Mutating a nanobody against a bacterial winged-helix regulator

The target is a bacterial two-component transcriptional regulator of the winged helix family, or one domain of it: MVDAGDLVIDLGAATVTRAGERVHLTPREWGVLQMLVAHRGRLVTQRQLLQTVWGPAYTEETQYLRVYMGQLRRKLETDPAHPRHLITEAGRGYRFEVPAAGERPSEDR

The starting binder is a nanobody of 120 residues: QVQLVETGGGLVQAGGSLRLSCAASGNLSNIVRMGWFRQAPGKQRELVAAIWTSGVTDYADSVKGRFTISRDNTKGSVYLQMNSLKPEDTAVYYCAAVVISSSGDVTWYWGRGTQVTVSS

The two are predicted to dock like this:
């Protein structure tokens, strides 16, 4: 179980909720998401995602990843244009982030 | 370091059913996904069905509603129940396993394949 505030991901149950409401993911969306969440805080390369989710012959089809990342951000991010969890590492791949302990946005400070 | 052995293939009439089994052995600890691919003569190998260690399944559009993939977590075995078979399902079916090493290297392991032939 990964609790990222308004986003809760349960890898064992294969469920995702945002703000308490269940979010439907297609199998390919789920495949991409669970790779990123399983390696959270660390880079998952474009090649790792393509080969694991699509197959060993998929090494250069980065446009597939861009489409799926866009779909995931639209479903899971508060602002898909400025993602907080589904981070692009330009030219390399993607990373899933959970805010670190002690990181708090302060509107009073 | 992963060996995969398929069983259950054979000849069946259109509309019939078969159940494929895949036994995995060796170092199973880093498998993240298992599944079935198929290859008809003159065609590229294509995904049929896959199952993640989380239990999430993925199917090719051509088999949705007819095929069911399942897994025995304790044995590392994977099964494909194939119902309502059609002549176009005729192919060699390969079991596959995906391993990701601690360094992030992706390795695919394949079985020898089992022939499925669907007569009209």
């Amino acid at each position: 179980m990964v609790d990222a505030g308004d986003l809760v991901i349960d890898l064992g149950a294969a469920t995702v909720t945002r703000a308490g409401e269940r979010v439907h993911l297609t199998p390919r969306e789920w495949g991409v998401l669970q790779m990123l969440v399983a390696h959270r805080g660390r880079l998952v390369t474009q090649r790792q995602l393509l080969q694991t989710v699509w197959g060993p012959a998929y090494t250069e089809e980065t446009q597939y990843l861009r489409v799926y990342m866009g779909q995931l951000r639209r479903k899971l991010e508060t602002d898909p244009a400025h993602p907080r969890h589904l981070i692009t590492e330009a030219g390399r791949g993607y990373r899933f982030e959970v805010p670190a302990a002690g990181e708090r946005p302060s509107e009073d400070r | 370091q992963v060996q995969l052995v398929e069983t259950g293939g054979g000849l069946v009439q259109a509309g019939g059913s078969l159940r494929l089994s895949c036994a995995a052995s060796g170092n199973l600890s880093n498998i993240v996904r298992m599944g079935w691919f198929r290859q008809a003569p003159g065609k590229q190998r294509e995904l049929v069905a896959a199952i993640w260690t989380s239990g999430v399944t993925d199917y090719a559009d051509s088999v949705k509603g007819r095929f069911t993939i399942s897994r025995d977590n304790t044995k590392g075995s994977v099964y494909l129940q194939m119902n309502s078979l059609k002549p176009e399902d005729t192919a060699v079916y390969y079991c596959a396993a995906v391993v990701i090493s601690s360094s992030g290297d992706v390795t695919w392991y394949w079985g020898r394949g089992t022939q499925v032939t669907v007569s009209s």

The nanobody's CDR2 loop lies against a helical stretch of the target from Pro27 to Met35. CDR1 and CDR3 meet a second helical stretch, from Gln48 to Val53, and CDR3 also covers the target loop that follows. Residues are numbered sequentially along each chain, not by an antibody scheme.

Nothing here is measured; every structure and outcome is predicted. Each variant is made from, and compared with, the parent sequence, meaning the best design so far.

The first variant combines R33K in CDR1 with T53D in CDR2. Binder Arg33 hydrogen-bonds to the backbone of target Thr52 and Val53 and rests against Val53, while binder Thr53 has no steady contact. Should this variant be considered a predicted downgrade from the starting design?

Result: No, it is a large predicted upgrade and becomes the parent sequence. Lys33 keeps both backbone bonds, and Asp53 adds a hydrogen bond to target Gln34. Binder Ser54 gains a bond to target Trp30, and the backbone of binder Ser102 gains one to target Arg42, although binder Val98 loses touch with target Thr52. The added bonds may explain the gain, but neither mutation can be credited alone.

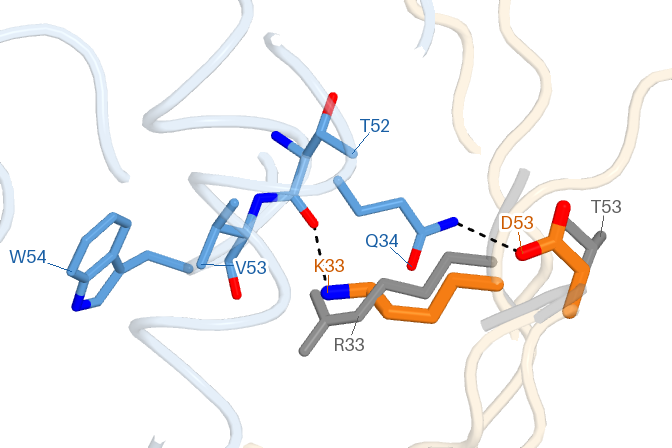
R33K and T53D, with old side chains in gray, new ones in orange, and target Gln34, Thr52, Val53 and Trp54 in blue. The close-ups each come from a single predicted structure, whose polar contacts are dashed; the discussion ignores those that don't recur across predictions.

L28I changes a CDR1 leucine that has no lasting contact with the target. Is it likely to hurt the modelled interaction?

Result: No, the interaction probably stays the same, and the mutation is not kept. Ile28 makes no steady contact either, so the interface presumably has little way to sense the swap.

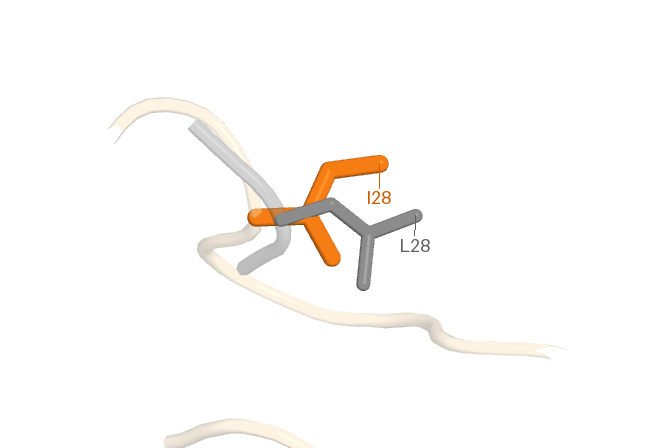
L28I, with no target residue near enough to draw.

V56E replaces a CDR2 valine that lies against target Pro27 and Trp30. True or false: V56E strengthens predicted binding.

Result: False; predicted binding gets much weaker, and the parent stands. The variant cannot be placed reliably on the target. A likely reason is that a charged carboxylate, which needs water or polar partners, is a poor match for the proline and tryptophan rings.

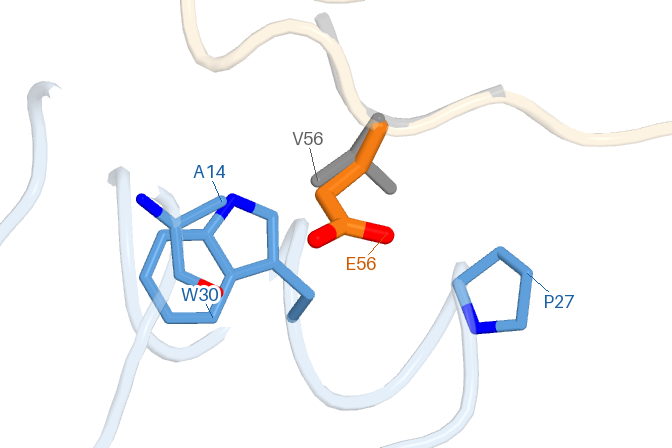
V56E laid onto the parent's pose, with target Ala14, Pro27 and Trp30.

D58W replaces a CDR2 aspartate that touches target Pro27 and forms a salt bridge with target Arg28. Would it make the binder better?

Result: Probably not; it looks far worse in the prediction and is dropped. Trp58 still touches Pro27, but the salt bridge is gone. Binder Lys33, Val56 and Ser102 also lose their contacts with target Val53, Pro27 and Arg42, respectively. The charge pair may help seat the whole nanobody.

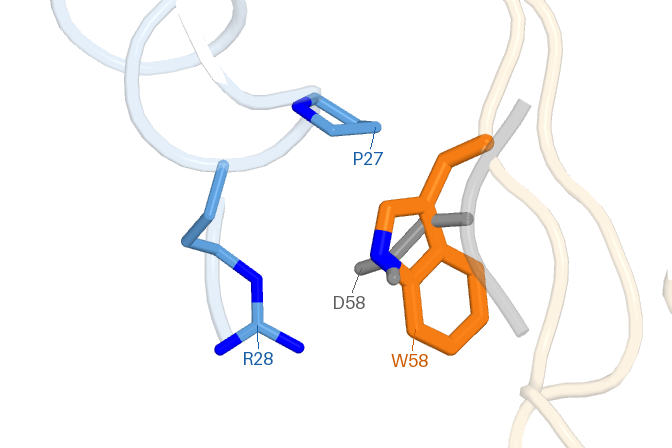
D58W beside target Pro27 and Arg28.

S102N alters a CDR3 serine whose backbone hydrogen-bonds to target Arg42. Does it do anything to predicted binding?

Result: Not really; it is about neutral, and serine stays. Asn102 only grazes Arg42, which suggests that the backbone bond contributes little.

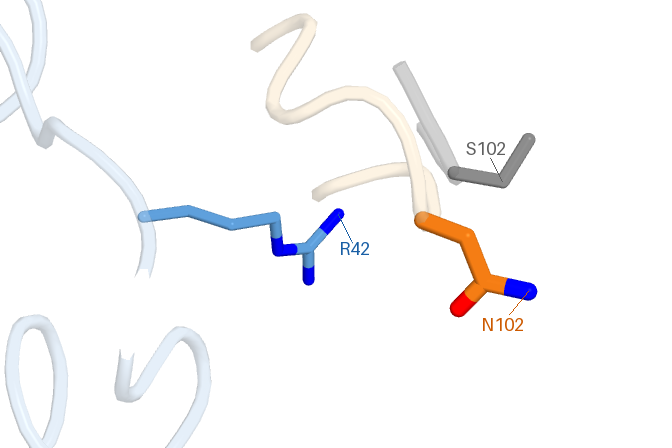
S102N beside target Arg42.

I100V removes one carbon from a CDR3 side chain that sits against target Met35 and His39. Should we expect a downgrade from the parent sequence?

Result: No, the prediction is an upgrade, and I100V joins the parent sequence. Val100 keeps the Met35 contact and gives up His39. The shorter branched side chain may fit more comfortably against the helix, though the contacts alone do not explain the gain.

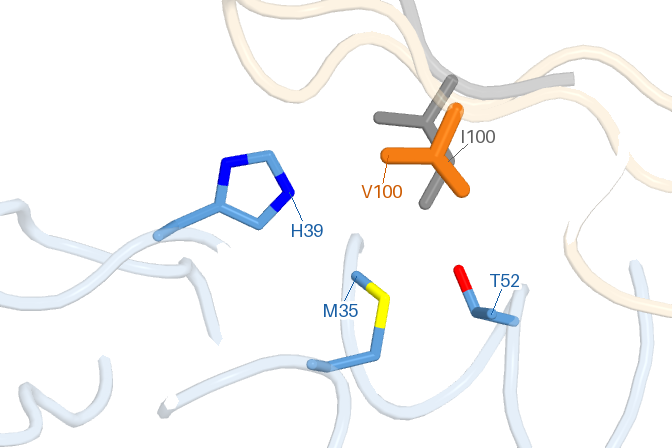
I100V with target Met35, His39 and Thr52.

W108L replaces a CDR3 tryptophan that hydrogen-bonds to the backbone of target Gln51 and lies across Gln51, Gly55 and Pro56. Is it likely to hurt the interaction?

Result: Yes, it is predicted to hurt badly, and tryptophan is retained. No dependable bound arrangement emerges. A flat indole suits the exposed backbone and proline ring at the end of this target helix, whereas leucine probably covers too little and has no side-chain hydrogen-bond donor.

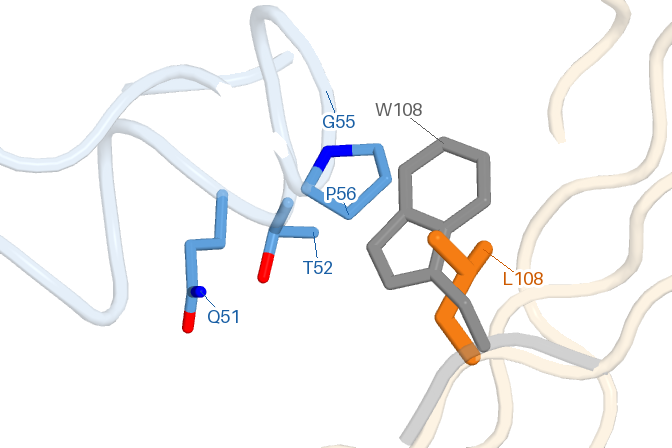
W108L superimposed on the parent's pose, with target Gln51, Thr52, Gly55 and Pro56.

G104Y adds an aromatic side chain to a CDR3 glycine whose only contact is a backbone hydrogen bond to target Gln48. True or false: G104Y strengthens computed binding.

Result: False; computed binding gets weaker, and the variant is set aside. Tyr104 keeps the backbone bond, leans on target His39 and Arg42, and hydrogen-bonds to Arg42. These added contacts do not explain the loss, though the rigid, polar-tipped ring may be awkward to accommodate.

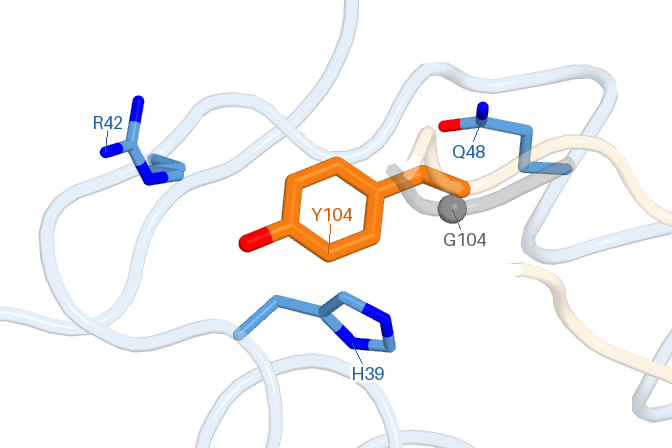
G104Y with target His39, Arg42 and Gln48.

S102E puts a negative charge in place of binder Ser102, which in the current parent only brushes target His39 and Arg42. Would it make the binder better?

Result: Probably not; the prediction looks unchanged, and the parent stays as it is. Glu102 brushes the same two residues without forming a salt bridge to the arginine, so it probably remains mostly in solvent.

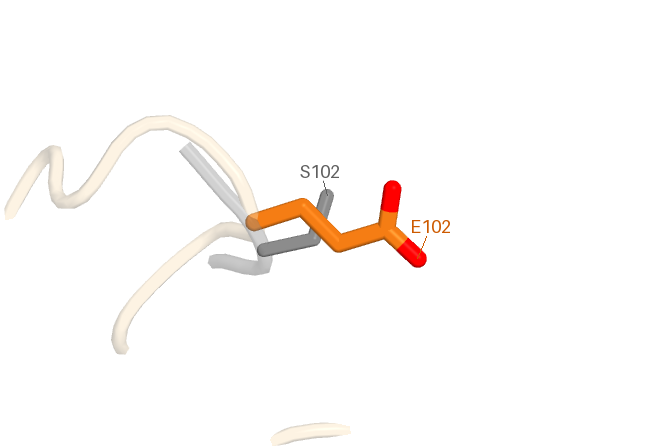
S102E, with no target residue close enough to be shown.

V32L and G104E come together. Binder Val32, in CDR1, has only glancing contact with target Gln34 and Thr52, and binder Gly104 has its backbone bond to target Gln48. Does the pair do anything to predicted binding?

Result: Yes, it weakens it, and neither mutation is kept. Leu32 reaches target Met35, while Glu104 preserves the backbone bond and adds nothing. Crowding by the leucine or an unpaired charge on the glutamate could be responsible, but this variant cannot separate them.

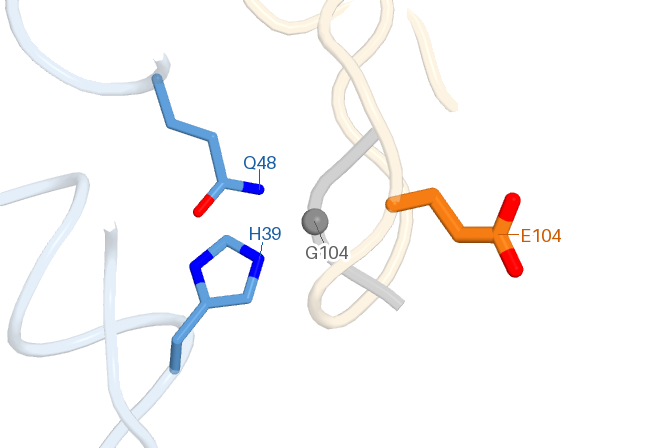
G104E with target His39 and Gln48.

N30S shortens a CDR1 asparagine that has no steady partner on the target. Should this variant count as a predicted downgrade?

Result: No, it is essentially a lateral move and is not carried forward. Ser30 also lacks a steady partner, as one might expect of a position outside the interface.

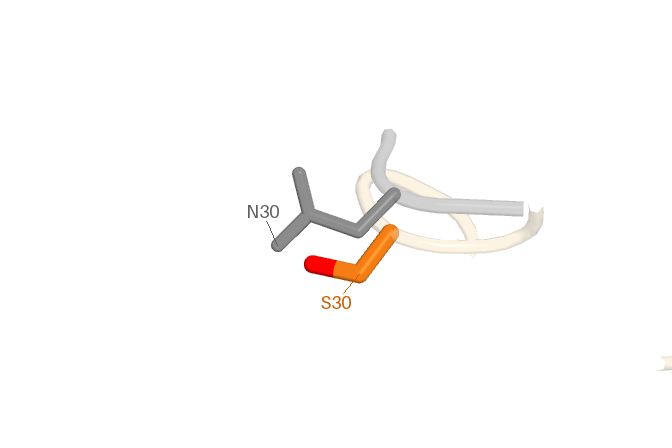
N30S, with no target residue within drawing range.

W52I replaces a CDR2 tryptophan that contacts target Gly31 and Gln34 on one helical stretch and Thr52 and Val53 on the other. Is it likely to harm the interaction?

Result: Yes, the predicted harm is severe, so Trp52 stays. The variant finds no convincing position on the target. Isoleucine is hydrophobic too, but is probably too small to bridge the two helices as the broad indole does.

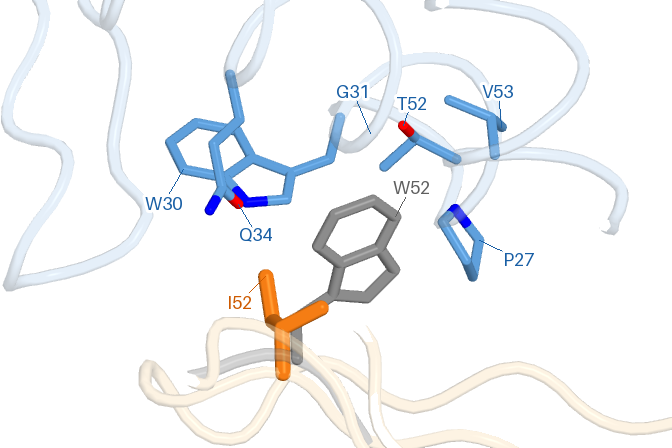
W52I laid onto the parent's pose, with target Pro27, Trp30, Gly31, Gln34, Thr52 and Val53.

D58S is paired with S101I. Binder Asp58 touches target Pro27 and pairs with target Arg28, while binder Ser101, in CDR3, just skims target His39. True or false: these mutations strengthen predicted binding.

Result: False; predicted binding gets far weaker, and both are discarded. Ser58 keeps Pro27 but loses the salt bridge, and Ile101 has no stable contact. Binder Asp53, Val56 and Val100 also let go of target Gln34, Pro27 and Met35, respectively. The resemblance to D58W points to the missing charge, although S101I may contribute.

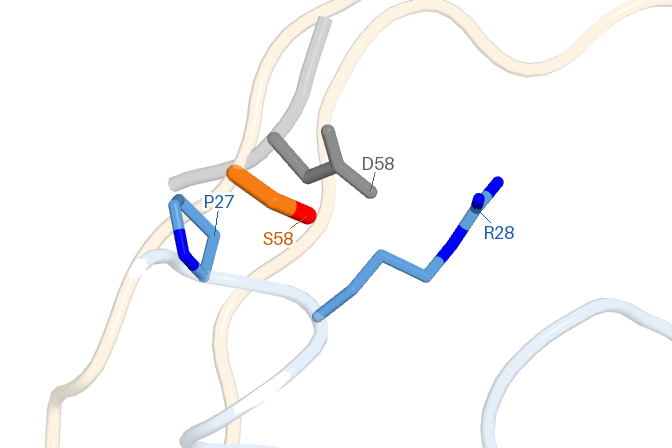
D58S beside target Pro27 and Arg28.

W52T puts a small polar residue where binder Trp52 spans target Gly31, Gln34, Thr52 and Val53. Would it improve the binder?

Result: Probably not; it is predicted to be far worse and is rejected. As with isoleucine, no reliable complex is modelled. Since polar and nonpolar replacements both fare badly, the size and shape of the ring seem to be what matter.

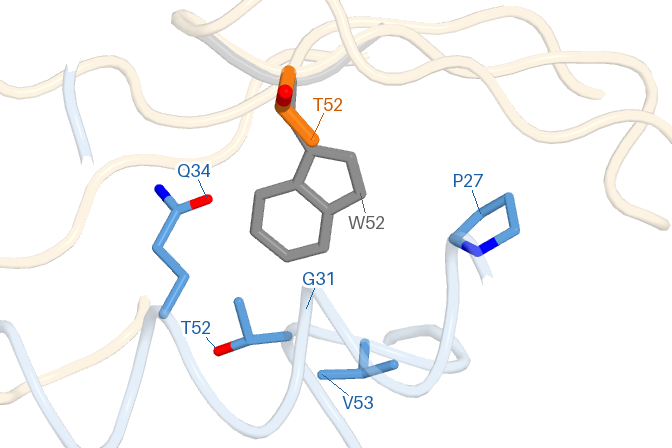
W52T placed on the parent's pose, with target Pro27, Gly31, Gln34, Thr52 and Val53.

K33E reverses the charge of the CDR1 lysine that hydrogen-bonds to the backbone of target Thr52 and Val53. Does it affect modelled binding at all?

Result: Yes, it weakens it greatly, and lysine remains. The variant has no well-defined placement. Backbone carbonyls at the end of a helix generally welcome a positive hydrogen-bond donor, whereas glutamate cannot donate and is probably repelled.

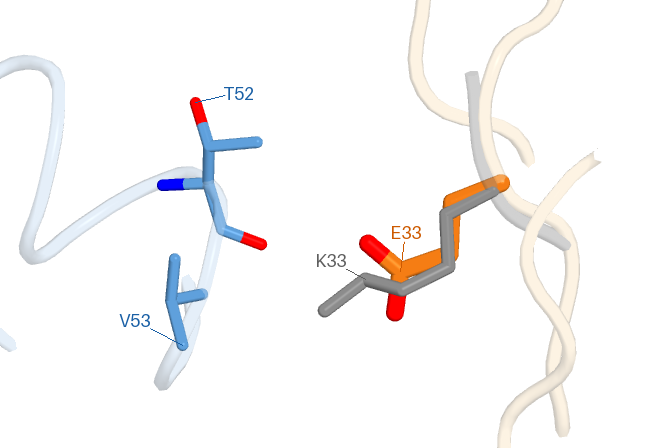
K33E superimposed on the parent's pose, with target Thr52 and Val53.

G104L gives an aliphatic side chain to binder Gly104, which meets the target only through its backbone bond to Gln48. Should this be considered a predicted downgrade from the parent sequence?

Result: No, it is a predicted upgrade and becomes the new parent. Leu104 keeps the backbone bond and nestles against target His39, Arg42 and Val44. Neither tyrosine nor glutamate engages Val44, so a nonpolar side chain shaped to reach it plausibly makes the difference.

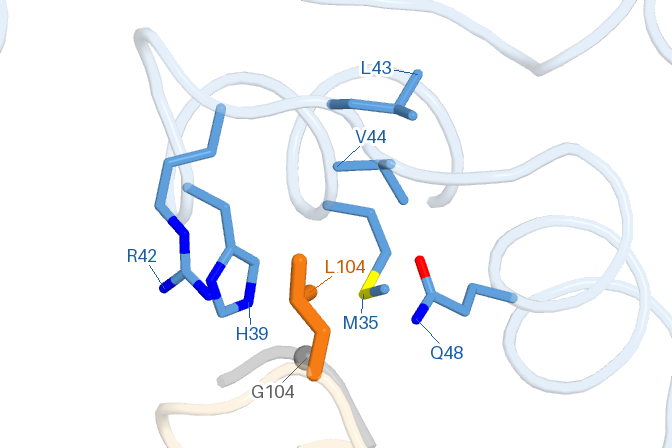
G104L with target Met35, His39, Arg42, Leu43, Val44 and Gln48.

V56A is combined with W108D. Binder Val56 rests on target Pro27 and Trp30, and binder Trp108 bonds to the backbone of target Gln51 while covering Gly55 and Pro56. Is the pair likely to hurt the interaction?

Result: Yes, it is expected to hurt a great deal, and the parent is kept. No trustworthy bound structure is found. Both mutations remove nonpolar surface. W108L suggests that losing the tryptophan could suffice, but the effect of V56A alone is unknown.

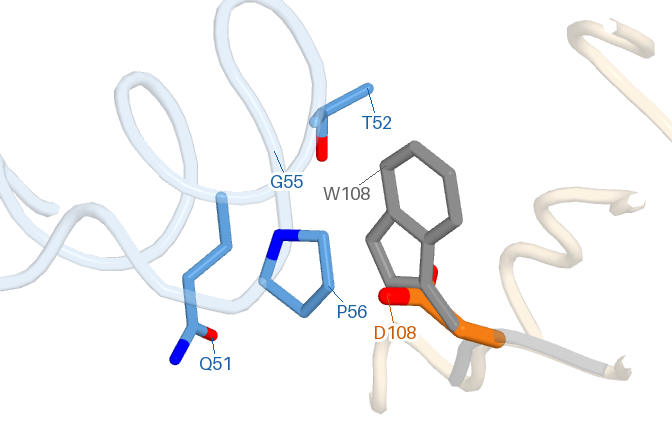
W108D laid onto the parent's pose, with target Gln51, Thr52, Gly55 and Pro56.

The best design overall carries R33K, T53D, I100V and G104L. It is predicted to be far better than the start, and its interface is modelled with confidence.

Its sequence is: QVQLVETGGGLVQAGGSLRLSCAASGNLSNIVKMGWFRQAPGKQRELVAAIWDSGVTDYADSVKGRFTISRDNTKGSVYLQMNSLKPEDTAVYYCAAVVVSSSLDVTWYWGRGTQVTVSS

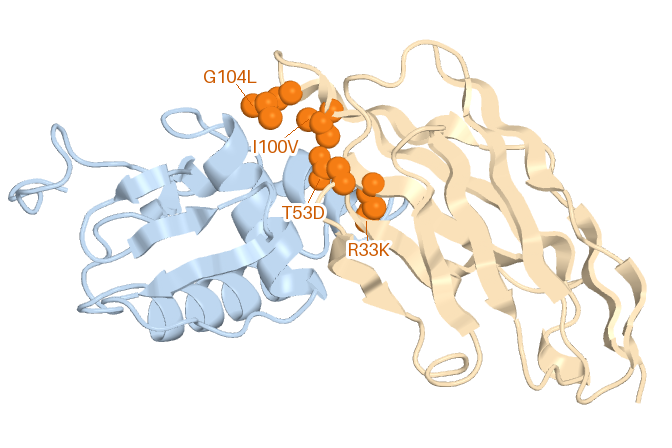
The whole final complex, with the target in pale blue, the binder in pale orange, and side chains that differ from the start as orange spheres.

For this target, the predictions favor a binder built around two tryptophans: Trp52 bridging the target's helices, and Trp108 covering its Gly55 and Pro56. They also favor a positive donor at binder position 33 for the backbone of target Thr52 and Val53, an aspartate at 58 opposite target Arg28, and a nonpolar residue such as valine at 56 against target Pro27 and Trp30. Binder Asp53, bonded to target Gln34, is favored together with Lys33.

In CDR3, the preference is for aliphatic side chains of suitable size: valine at 100 against target Met35, and leucine at 104 against target His39, Arg42 and Val44. Binder positions 28, 30 and 102 are indifferent to the mutations tried. The predictions argue against shrinking either tryptophan, removing the charge at 58, placing glutamate at 33 or 56, or placing tyrosine at 104, where extra contacts do not yield a better design.